A nanobody against a ParE-like toxin domain, substitution by substitution

The residue that stands out at this site is an arginine. It sits on a strand of the target, beside greasy valines and a phenylalanine, with two aspartates close by, so a binder here has to satisfy charge and oil together. The target is a ParE-like toxin domain-containing protein from bacteria; ParE toxins are best known as the toxic half of toxin-antitoxin pairs. Every structure and every binding outcome below is computed, not measured.

Target sequence: MTSDTTREFRRRLAALSPDVRAYARRAYARWMRDPWHPSLQFKTIHQTLPIYSVRIGLHWRAIGVKRDDMIVWFWIGSHKHYDQKVEQLRRTQ
Starting nanobody sequence: EVQLQESGGGLVQAGGSLRLSCAASGRTLSNFTVGWFRQAPGKEREFVAEIIWLIGYTYYADSVKGRFTISRDNAKNTVYLQMNSLKPEDTAVYYCAAKYSSSSEYRYWGQGTQVTVSS

Structure prediction before any mutation:
């Protein structure tokens, strides 16, 4: 399974602290070796769309959409903002 | 379910530009990936470009990358293909197609619009 990022994801990531960016790099490295590693909590978050989330460190999550054998990451944020984002994505149906 | 109608095809000289439109009806496209395909006489239909509607992520065939741009207008439920620097080998019938973003197969197809590029 491969991945790509959107311009929005890269902009959001660049605005985060260096520590959070390091957490993201480590999560990505682990995801590449084993996407289903329990610490990642890699899971679908939408009933009909192939939208996934992954845990980054203790307090952050990223969201992506699956295209074939690739995840396109389009959002990253804190757990607080994540709950709002997930609800927003479920409502756009 | 989803009905697709292409427009904007025509005759254009090499080096010229055209913009194709694909209007969708029946339902909104938020769950869909929309693409453009083309077929020249005697050849297999080939992928040109696609867009994941929800996030605006675009993907292009190598043969058109840098010359063609796919985009969407949410309010009009419409996908566009801007074709620049056209070449005679771009001559084909262009088809708009849609699939659920969860699917590997395009299921909904327009009737096609002819693009002819003269030298």
């Amino acid at each position: 399974m491969t991945s790509d990022t959107t311009r929005e994801f890269r902009r959001r990531l660049a605005a985060l602290s260096p520590d959070v960016r390091a957490y993201a790099r480590r999560a990505y490295a682990r995801w590449m070796r084993d996407p289903w590693h329990p610490s990642l909590q890699f899971k679908t978050i939408h009933q009909t769309l192939p939208i996934y989330s992954v845990r980054i460190g203790l307090h952050w999550r990223a969201i992506g959409v699956k295209r074939d054998d690739m995840i396109v990451w389009f959002w990253i944020g804190s757990h607080k903002h994540y709950d709002q984002k997930v609800e927003q994505l479920r409502r756009t149906q | 379910e989803v009905q697709l109608q292409e427009s904007g095809g025509g005759l254009v000289q090499a080096g010229g530009s055209l913009r194709l439109s694909c209007a969708a009806s029946g339902r909104t496209l938020s769950n869909f990936t929309v693409g453009w395909f083309r077929q020249a006489p005697g050849k297999e239909r080939e992928f040109v470009a696609e867009i994941i509607w929800l996030i605006g992520y675009t993907y292009y065939a190598d043969s058109v990358k840098g010359r063609f741009t796919i985009s969407r207008d949410n309010a009009k439920n419409t996908v566009y293909l801007q074709m620049n620097s056209l070449k005679p080998e771009d001559t084909a019938v262009y088809y708009c197609a849609a699939k659920y973003s969860s699917s590997s197969e395009y299921r909904y197809w327009g009737q096609g619009t002819q693009v002819t590029v003269s030298s």

Residues are numbered sequentially along each chain. The arginine is the target's R67. In the starting design, the binder's E50 forms a salt bridge with it, and I52 and Y59 pack against it, all from CDR2. On the same loop, I55 covers the target's V65, V72 and F74, while Y57 packs on D4, M70 and V72 and hydrogen-bonds to D4. N31 in CDR1 packs on L49 and hydrogen-bonds to Q93, and S102 in CDR3 rests on P50.

1. In the event of S30T, I55T and S101G together, affinity for the target will probably decrease sharply. The best design so far remains the starting one. I55 had filled the greasy patch of V65, V72 and F74, while S30 and S101 made only marginal contact. The variant's modelled position is too uncertain to read new contacts. Threonine's polarity probably suits that patch poorly, but the three substitutions cannot be separated.

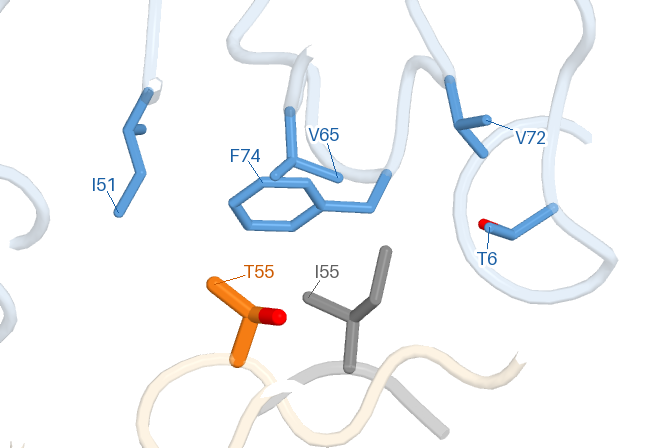
Close-up of I55T, with the old side chain in gray, the new one in orange and target residues T6, I51, V65, V72 and F74 in blue. The close-ups each come from a single predicted structure, whose polar contacts are dashed; the description keeps to bonds found in a majority of the models.

2. The sequence containing N31M, L54M and S102Y is predicted to bind the target more loosely, and it is set aside. N31 had held L49 and Q93, S102 had rested on P50, and L54 in CDR2 had brushed L49, I51, L89 and T92. No trustworthy arrangement emerges for the replacements, so the contacts don't say which one does the harm.

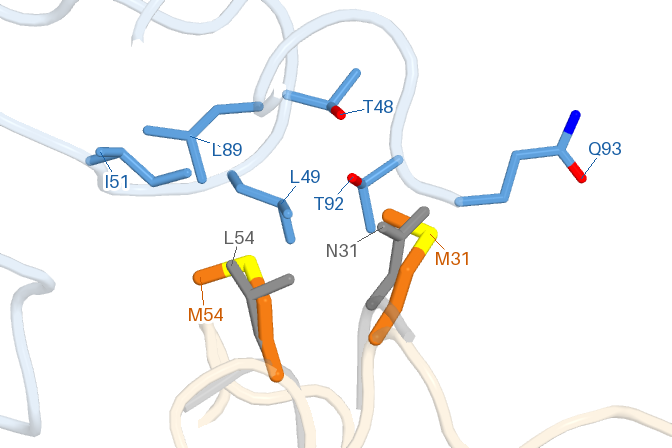
Close-up of N31M and L54M near target residues T48, L49, I51, L89, T92 and Q93.

3. The N31D, Y57A and S102R variant's engagement with the target likely fades, so the starting design stays in place. Y57A removes the aromatic ring that packed on D4, M70 and V72, along with its hydrogen bond to D4. That loss may well contribute, but N31 and S102 change too, and the new interface is not modelled reliably.

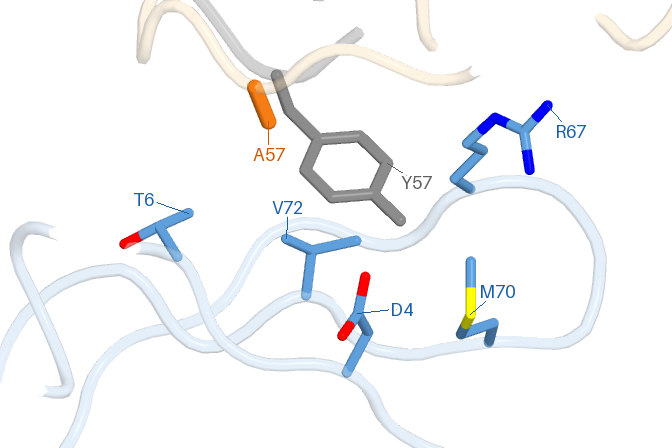
Close-up of Y57A near target residues D4, T6, R67, M70 and V72.

4. In the event of K99R alone, affinity for the target will probably stay put, and the substitution is not carried forward. K99 in CDR3 only grazes D68. R99 keeps the positive charge but now lies near R67, which is also positive. Any benefit from the nearby aspartate may be offset by that repulsion.

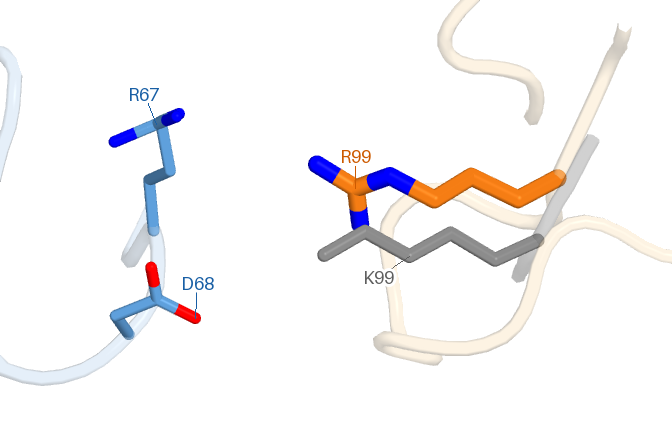
Close-up of K99R near target residues R67 and D68.

5. The sequence containing Y57I, Y59W and S102M is predicted to bind the target much more loosely; the best design so far does not change. Y57 loses both its ring and its polar group, and Y59, which packed on R67, becomes a bulkier aromatic. The model gives no dependable placement for any of the three, so the blame cannot be divided.

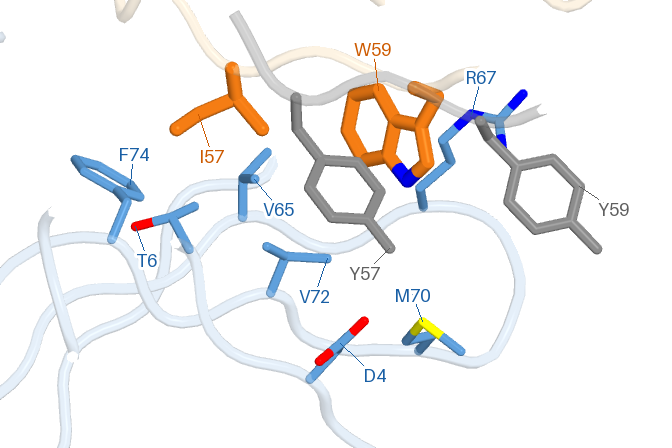
Close-up of Y57I and Y59W near target residues D4, T6, V65, R67, M70, V72 and F74.

6. The I52M, Y57N and Y59V variant's engagement with the target likely fades badly, and it is dropped. All three positions lie in CDR2: I52 and Y59 packed on R67, and Y57 served D4, M70 and V72. Asparagine is polar but has no aromatic ring, which may leave M70 and V72 poorly covered. With the pose unresolved, that remains a guess about one part of a triple change.

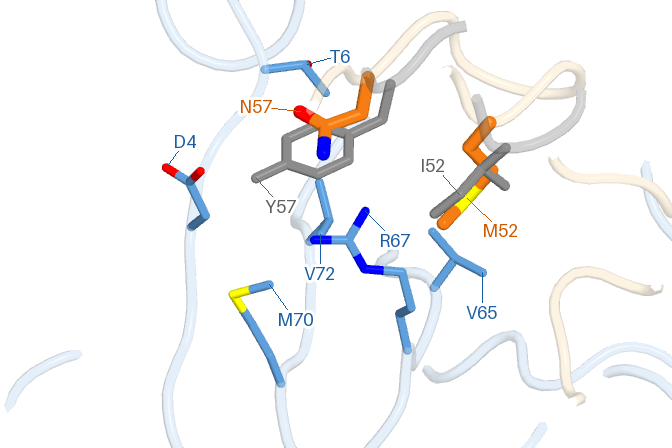
Close-up of Y57N and I52M near target residues D4, T6, V65, R67, M70 and V72.

7. In the event of N31T alone, affinity for the target will probably increase, and this variant becomes the best design so far. N31 packed on L49 and hydrogen-bonded to Q93; T31 packs on both residues without that hydrogen bond. Threonine's methyl group perhaps suits L49 better than asparagine's fully polar end.

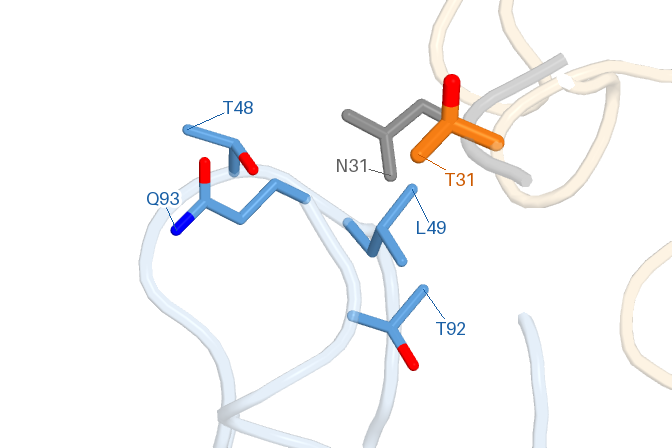
Close-up of N31T near target residues T48, L49, T92 and Q93.

8. The sequence containing L54M alone is predicted to bind the target more loosely, so L54 stays. L54 only skims L49, I51, V65 and T92, whereas M54 packs firmly on I51 and T92. Elsewhere, S102 loses its packing on P50. The added local contact does not explain the result; methionine's greater flexibility may carry a cost.

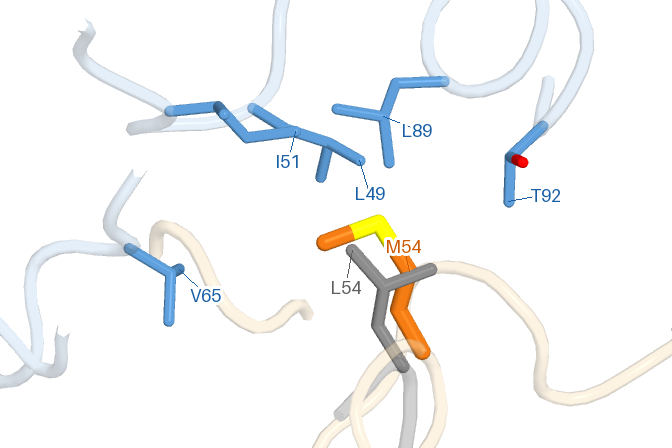
Close-up of L54M near target residues L49, I51, V65, L89 and T92.

9. The T31N, S103G and S104K variant's engagement with the target likely fades, and T31 is retained. N31 still packs on L49 but no longer on Q93. The two CDR3 positions have no lasting target contact before or after. The result agrees with the earlier preference for threonine at 31, though the CDR3 changes could also play a part.

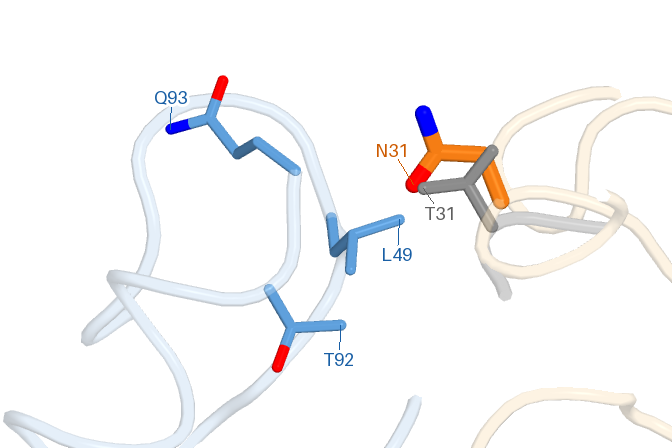
Close-up of T31N near target residues L49, T92 and Q93.

10. In the event of K99R, S101I and Y106F together, affinity for the target will probably increase, and all three are carried forward. R99 now forms a salt bridge with D68, despite lying near R67. I101, replacing a serine that merely grazed P50 and K66, packs on P50, while S102 gives up its own packing there. F106 touches nothing on the target. The gain probably comes from added charge pairing and greasy contact, in unknown proportions.

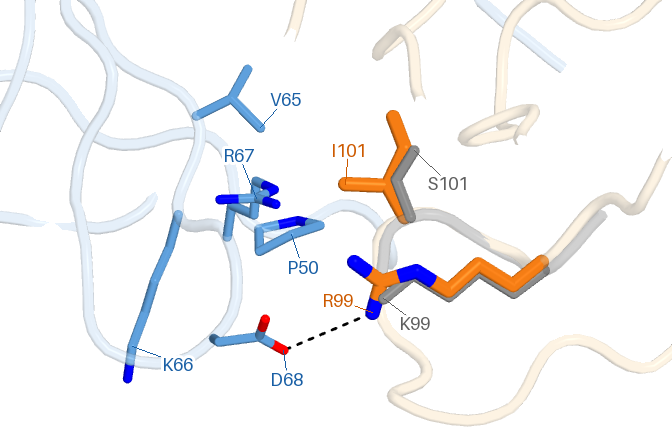
Close-up of S101I and K99R near target residues P50, V65, K66, R67 and D68.

11. The sequence containing T33I, I55V and G56D is predicted to bind the target much more tightly, and it becomes the best design so far. I33 in CDR1 newly packs on R67. V55 keeps V65 and F74, gives up V72 and gains T6; I101 also reaches V65. D56 makes no lasting contact. Extra nonpolar cover around R67 and V65 may help, but no single substitution earns the credit.

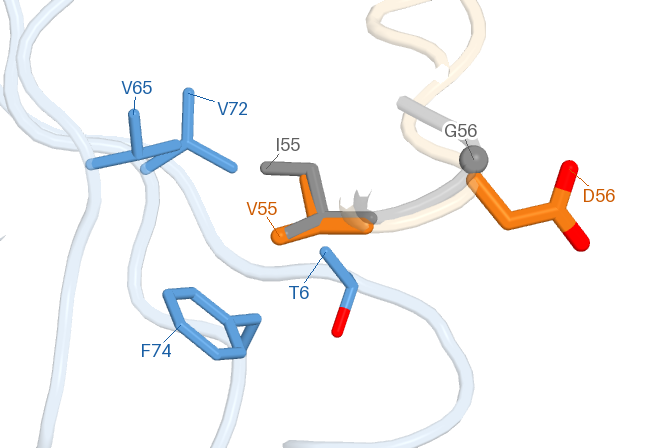
Close-up of I55V and G56D near target residues T6, V65, V72 and F74.

12. The R27A, V55T and R99W variant's engagement with the target likely fades badly, so none of it is kept. T55 still packs on V65 and F74 but loses T6. W99 has no lasting contact, which ends the salt bridge with D68. R27 had only brushed Q93. Losing the positive charge at 99 is a plausible cause, but not an isolated one.

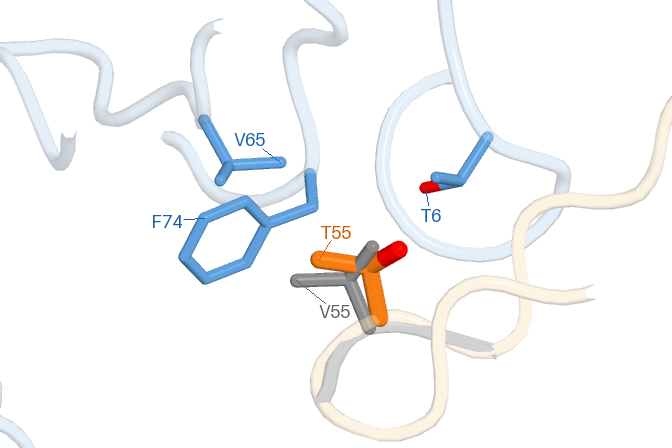
Close-up of V55T near target residues T6, V65 and F74.

13. In the event of T31A, D56G and S104T together, affinity for the target will probably decrease sharply, and the best design so far stands. The whole binder settles differently: A31 packs on R67 instead of L49, and T104 grazes D4 where S104 grazed D68. Position 56 has no lasting contact either way. The contacts do not show which substitution causes the shift.

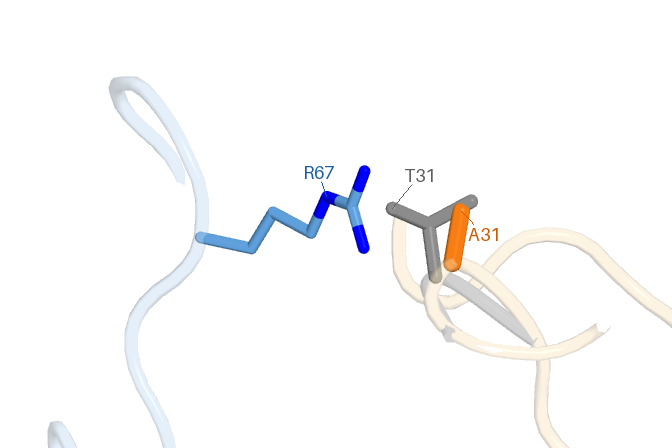
Close-up of T31A near target residue R67, with the old binder laid onto the new pose.

14. The sequence containing I52A, I101L and S104G is predicted to bind the target much more loosely, and it goes no further. I52 had packed on R67, and I101 on P50 and V65. Alanine is much smaller than isoleucine and probably leaves R67 less covered. The variant has no reliable pose, however, and the share due to I101L or S104G is unknown.

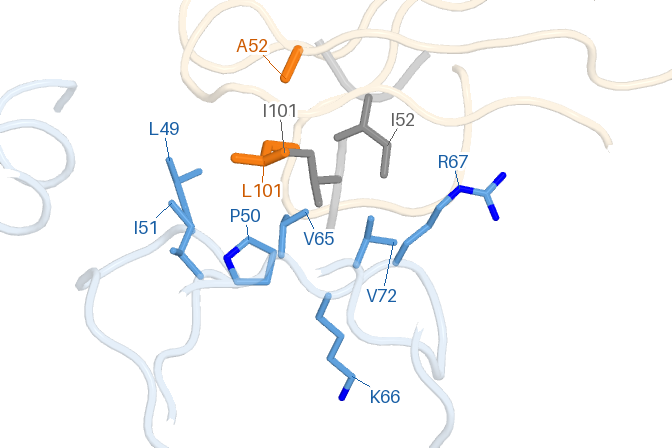
Close-up of I101L and I52A near target residues L49, P50, I51, V65, K66, R67 and V72.

15. The Y57L variant's engagement with the target likely fades badly, and Y57 is kept. This substitution stands alone, so the loss belongs to it. Y57 packed on D4, T5, T6, M70 and V72 and hydrogen-bonded to D4; L57 holds only T6 and V72. Y59 picks up a hydrogen bond to D4, but that does not make up the difference. Leucine probably fails because it is neither aromatic nor polar.

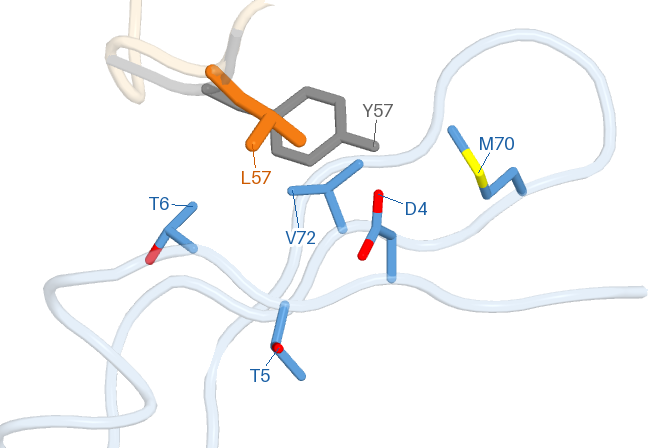
Close-up of Y57L near target residues D4, T5, T6, M70 and V72.

16. In the event of Y57G alone, affinity for the target will probably decrease, leaving the best design so far as it was. G57 has no lasting contact, but Y59 partly steps in, packing on R67 and M70 and hydrogen-bonding to D4. That substitution by a neighboring tyrosine may soften the loss without cancelling it.

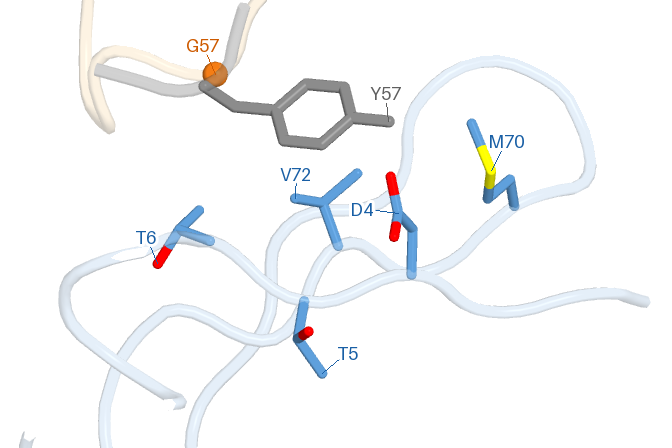
Close-up of Y57G near target residues D4, T5, T6, M70 and V72.

17. The sequence containing L54Q, V55I and S102V is predicted to bind the target much more loosely, and it is rejected. V55 had packed on T6, V65 and F74, while L54 and S102 made only slight contact. Q54 brings polarity to a position near I51, which may be unwelcome. No firm pose supports a closer reading.

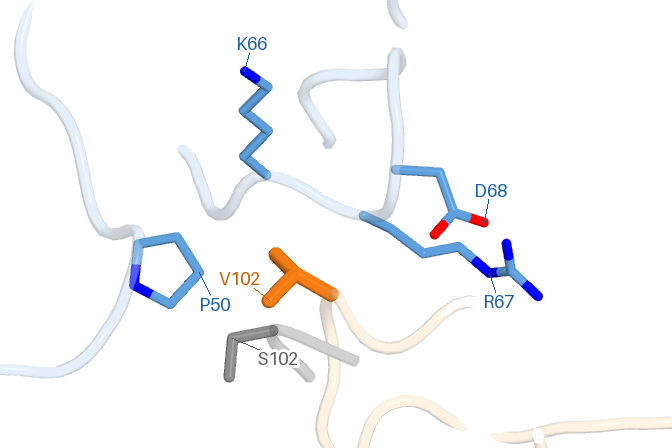
Close-up of S102V near target residues P50, K66, R67 and D68, with the variant laid onto the earlier design's pose.

18. The T31S, V55I and Y57W variant's engagement with the target likely remains steady, so it does not replace the best design so far. The binder adopts a different pose. S31 hydrogen-bonds to R67, I55 packs on L49, I51, V65 and F74, and W57 packs on E8, F74, W75, K85, Q88 and L89 while hydrogen-bonding to E8. The new contacts probably compensate for the old ones, but this says little about tryptophan in the original pose.

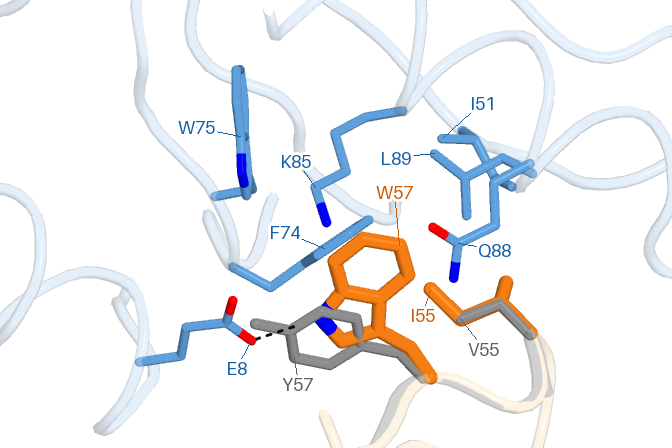
Close-up of Y57W and V55I near target residues E8, I51, F74, W75, K85, Q88 and L89, with the old binder laid onto the new pose.

The overall best is the variant with T33I, I55V and G56D, built on N31T and then K99R, S101I and Y106F. It is predicted to bind much more tightly than the starting design.

Final sequence: EVQLQESGGGLVQAGGSLRLSCAASGRTLSTFIVGWFRQAPGKEREFVAEIIWLVDYTYYADSVKGRFTISRDNAKNTVYLQMNSLKPEDTAVYYCAARYISSSEFRYWGQGTQVTVSS

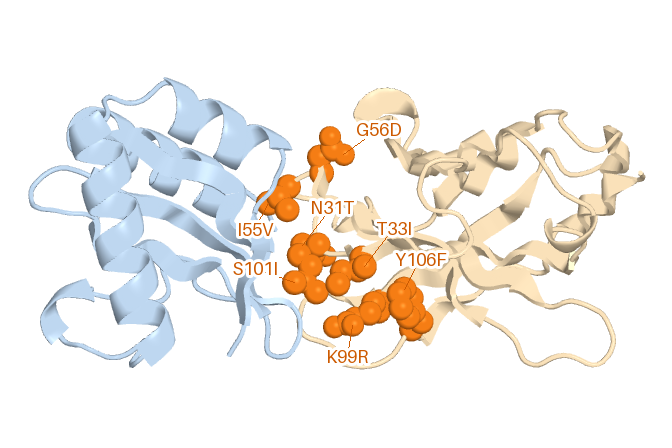
The whole final complex, with the target in pale blue, the binder in pale orange and the side chains that differ from the start as orange spheres.

What the predictions favor on this target begins with R67. Keep an acid at binder position 50 to pair with it; E50 was never varied, so this rests on its salt bridge and on simple charge. Keep isoleucine at 52 and, more tentatively, at 33, where nonpolar side chains pack on R67. Methionine and alanine at 52 appear only in weaker combinations.

Position 57 has the clearest evidence: tyrosine, aromatic and polar at once, serves D4, M70 and V72. Leucine and glycine each weaken predicted binding on their own, and tryptophan holds level only in a combination that shifts the pose. Position 55 calls for a branched aliphatic side chain against V65 and F74. Threonine there appears only in much weaker combinations, and the choice between valine and isoleucine is unsettled.

At 31, threonine beats asparagine in a direct comparison, facing L49. At 54, leucine beats methionine. At 99, a positive charge near D68 is favored over tryptophan, though arginine alone gains nothing over lysine in the starting design. At 101, isoleucine against P50 and V65 looks useful, but it was never tested alone.

Avoid polar side chains facing the V65 and F74 patch, and avoid giving up the ring at 57. Leave Y59 in place, since its replacements appear only in much weaker combinations. Position 102 remains open: every change there came with others, and its packing on P50 proved dispensable when I101 arrived.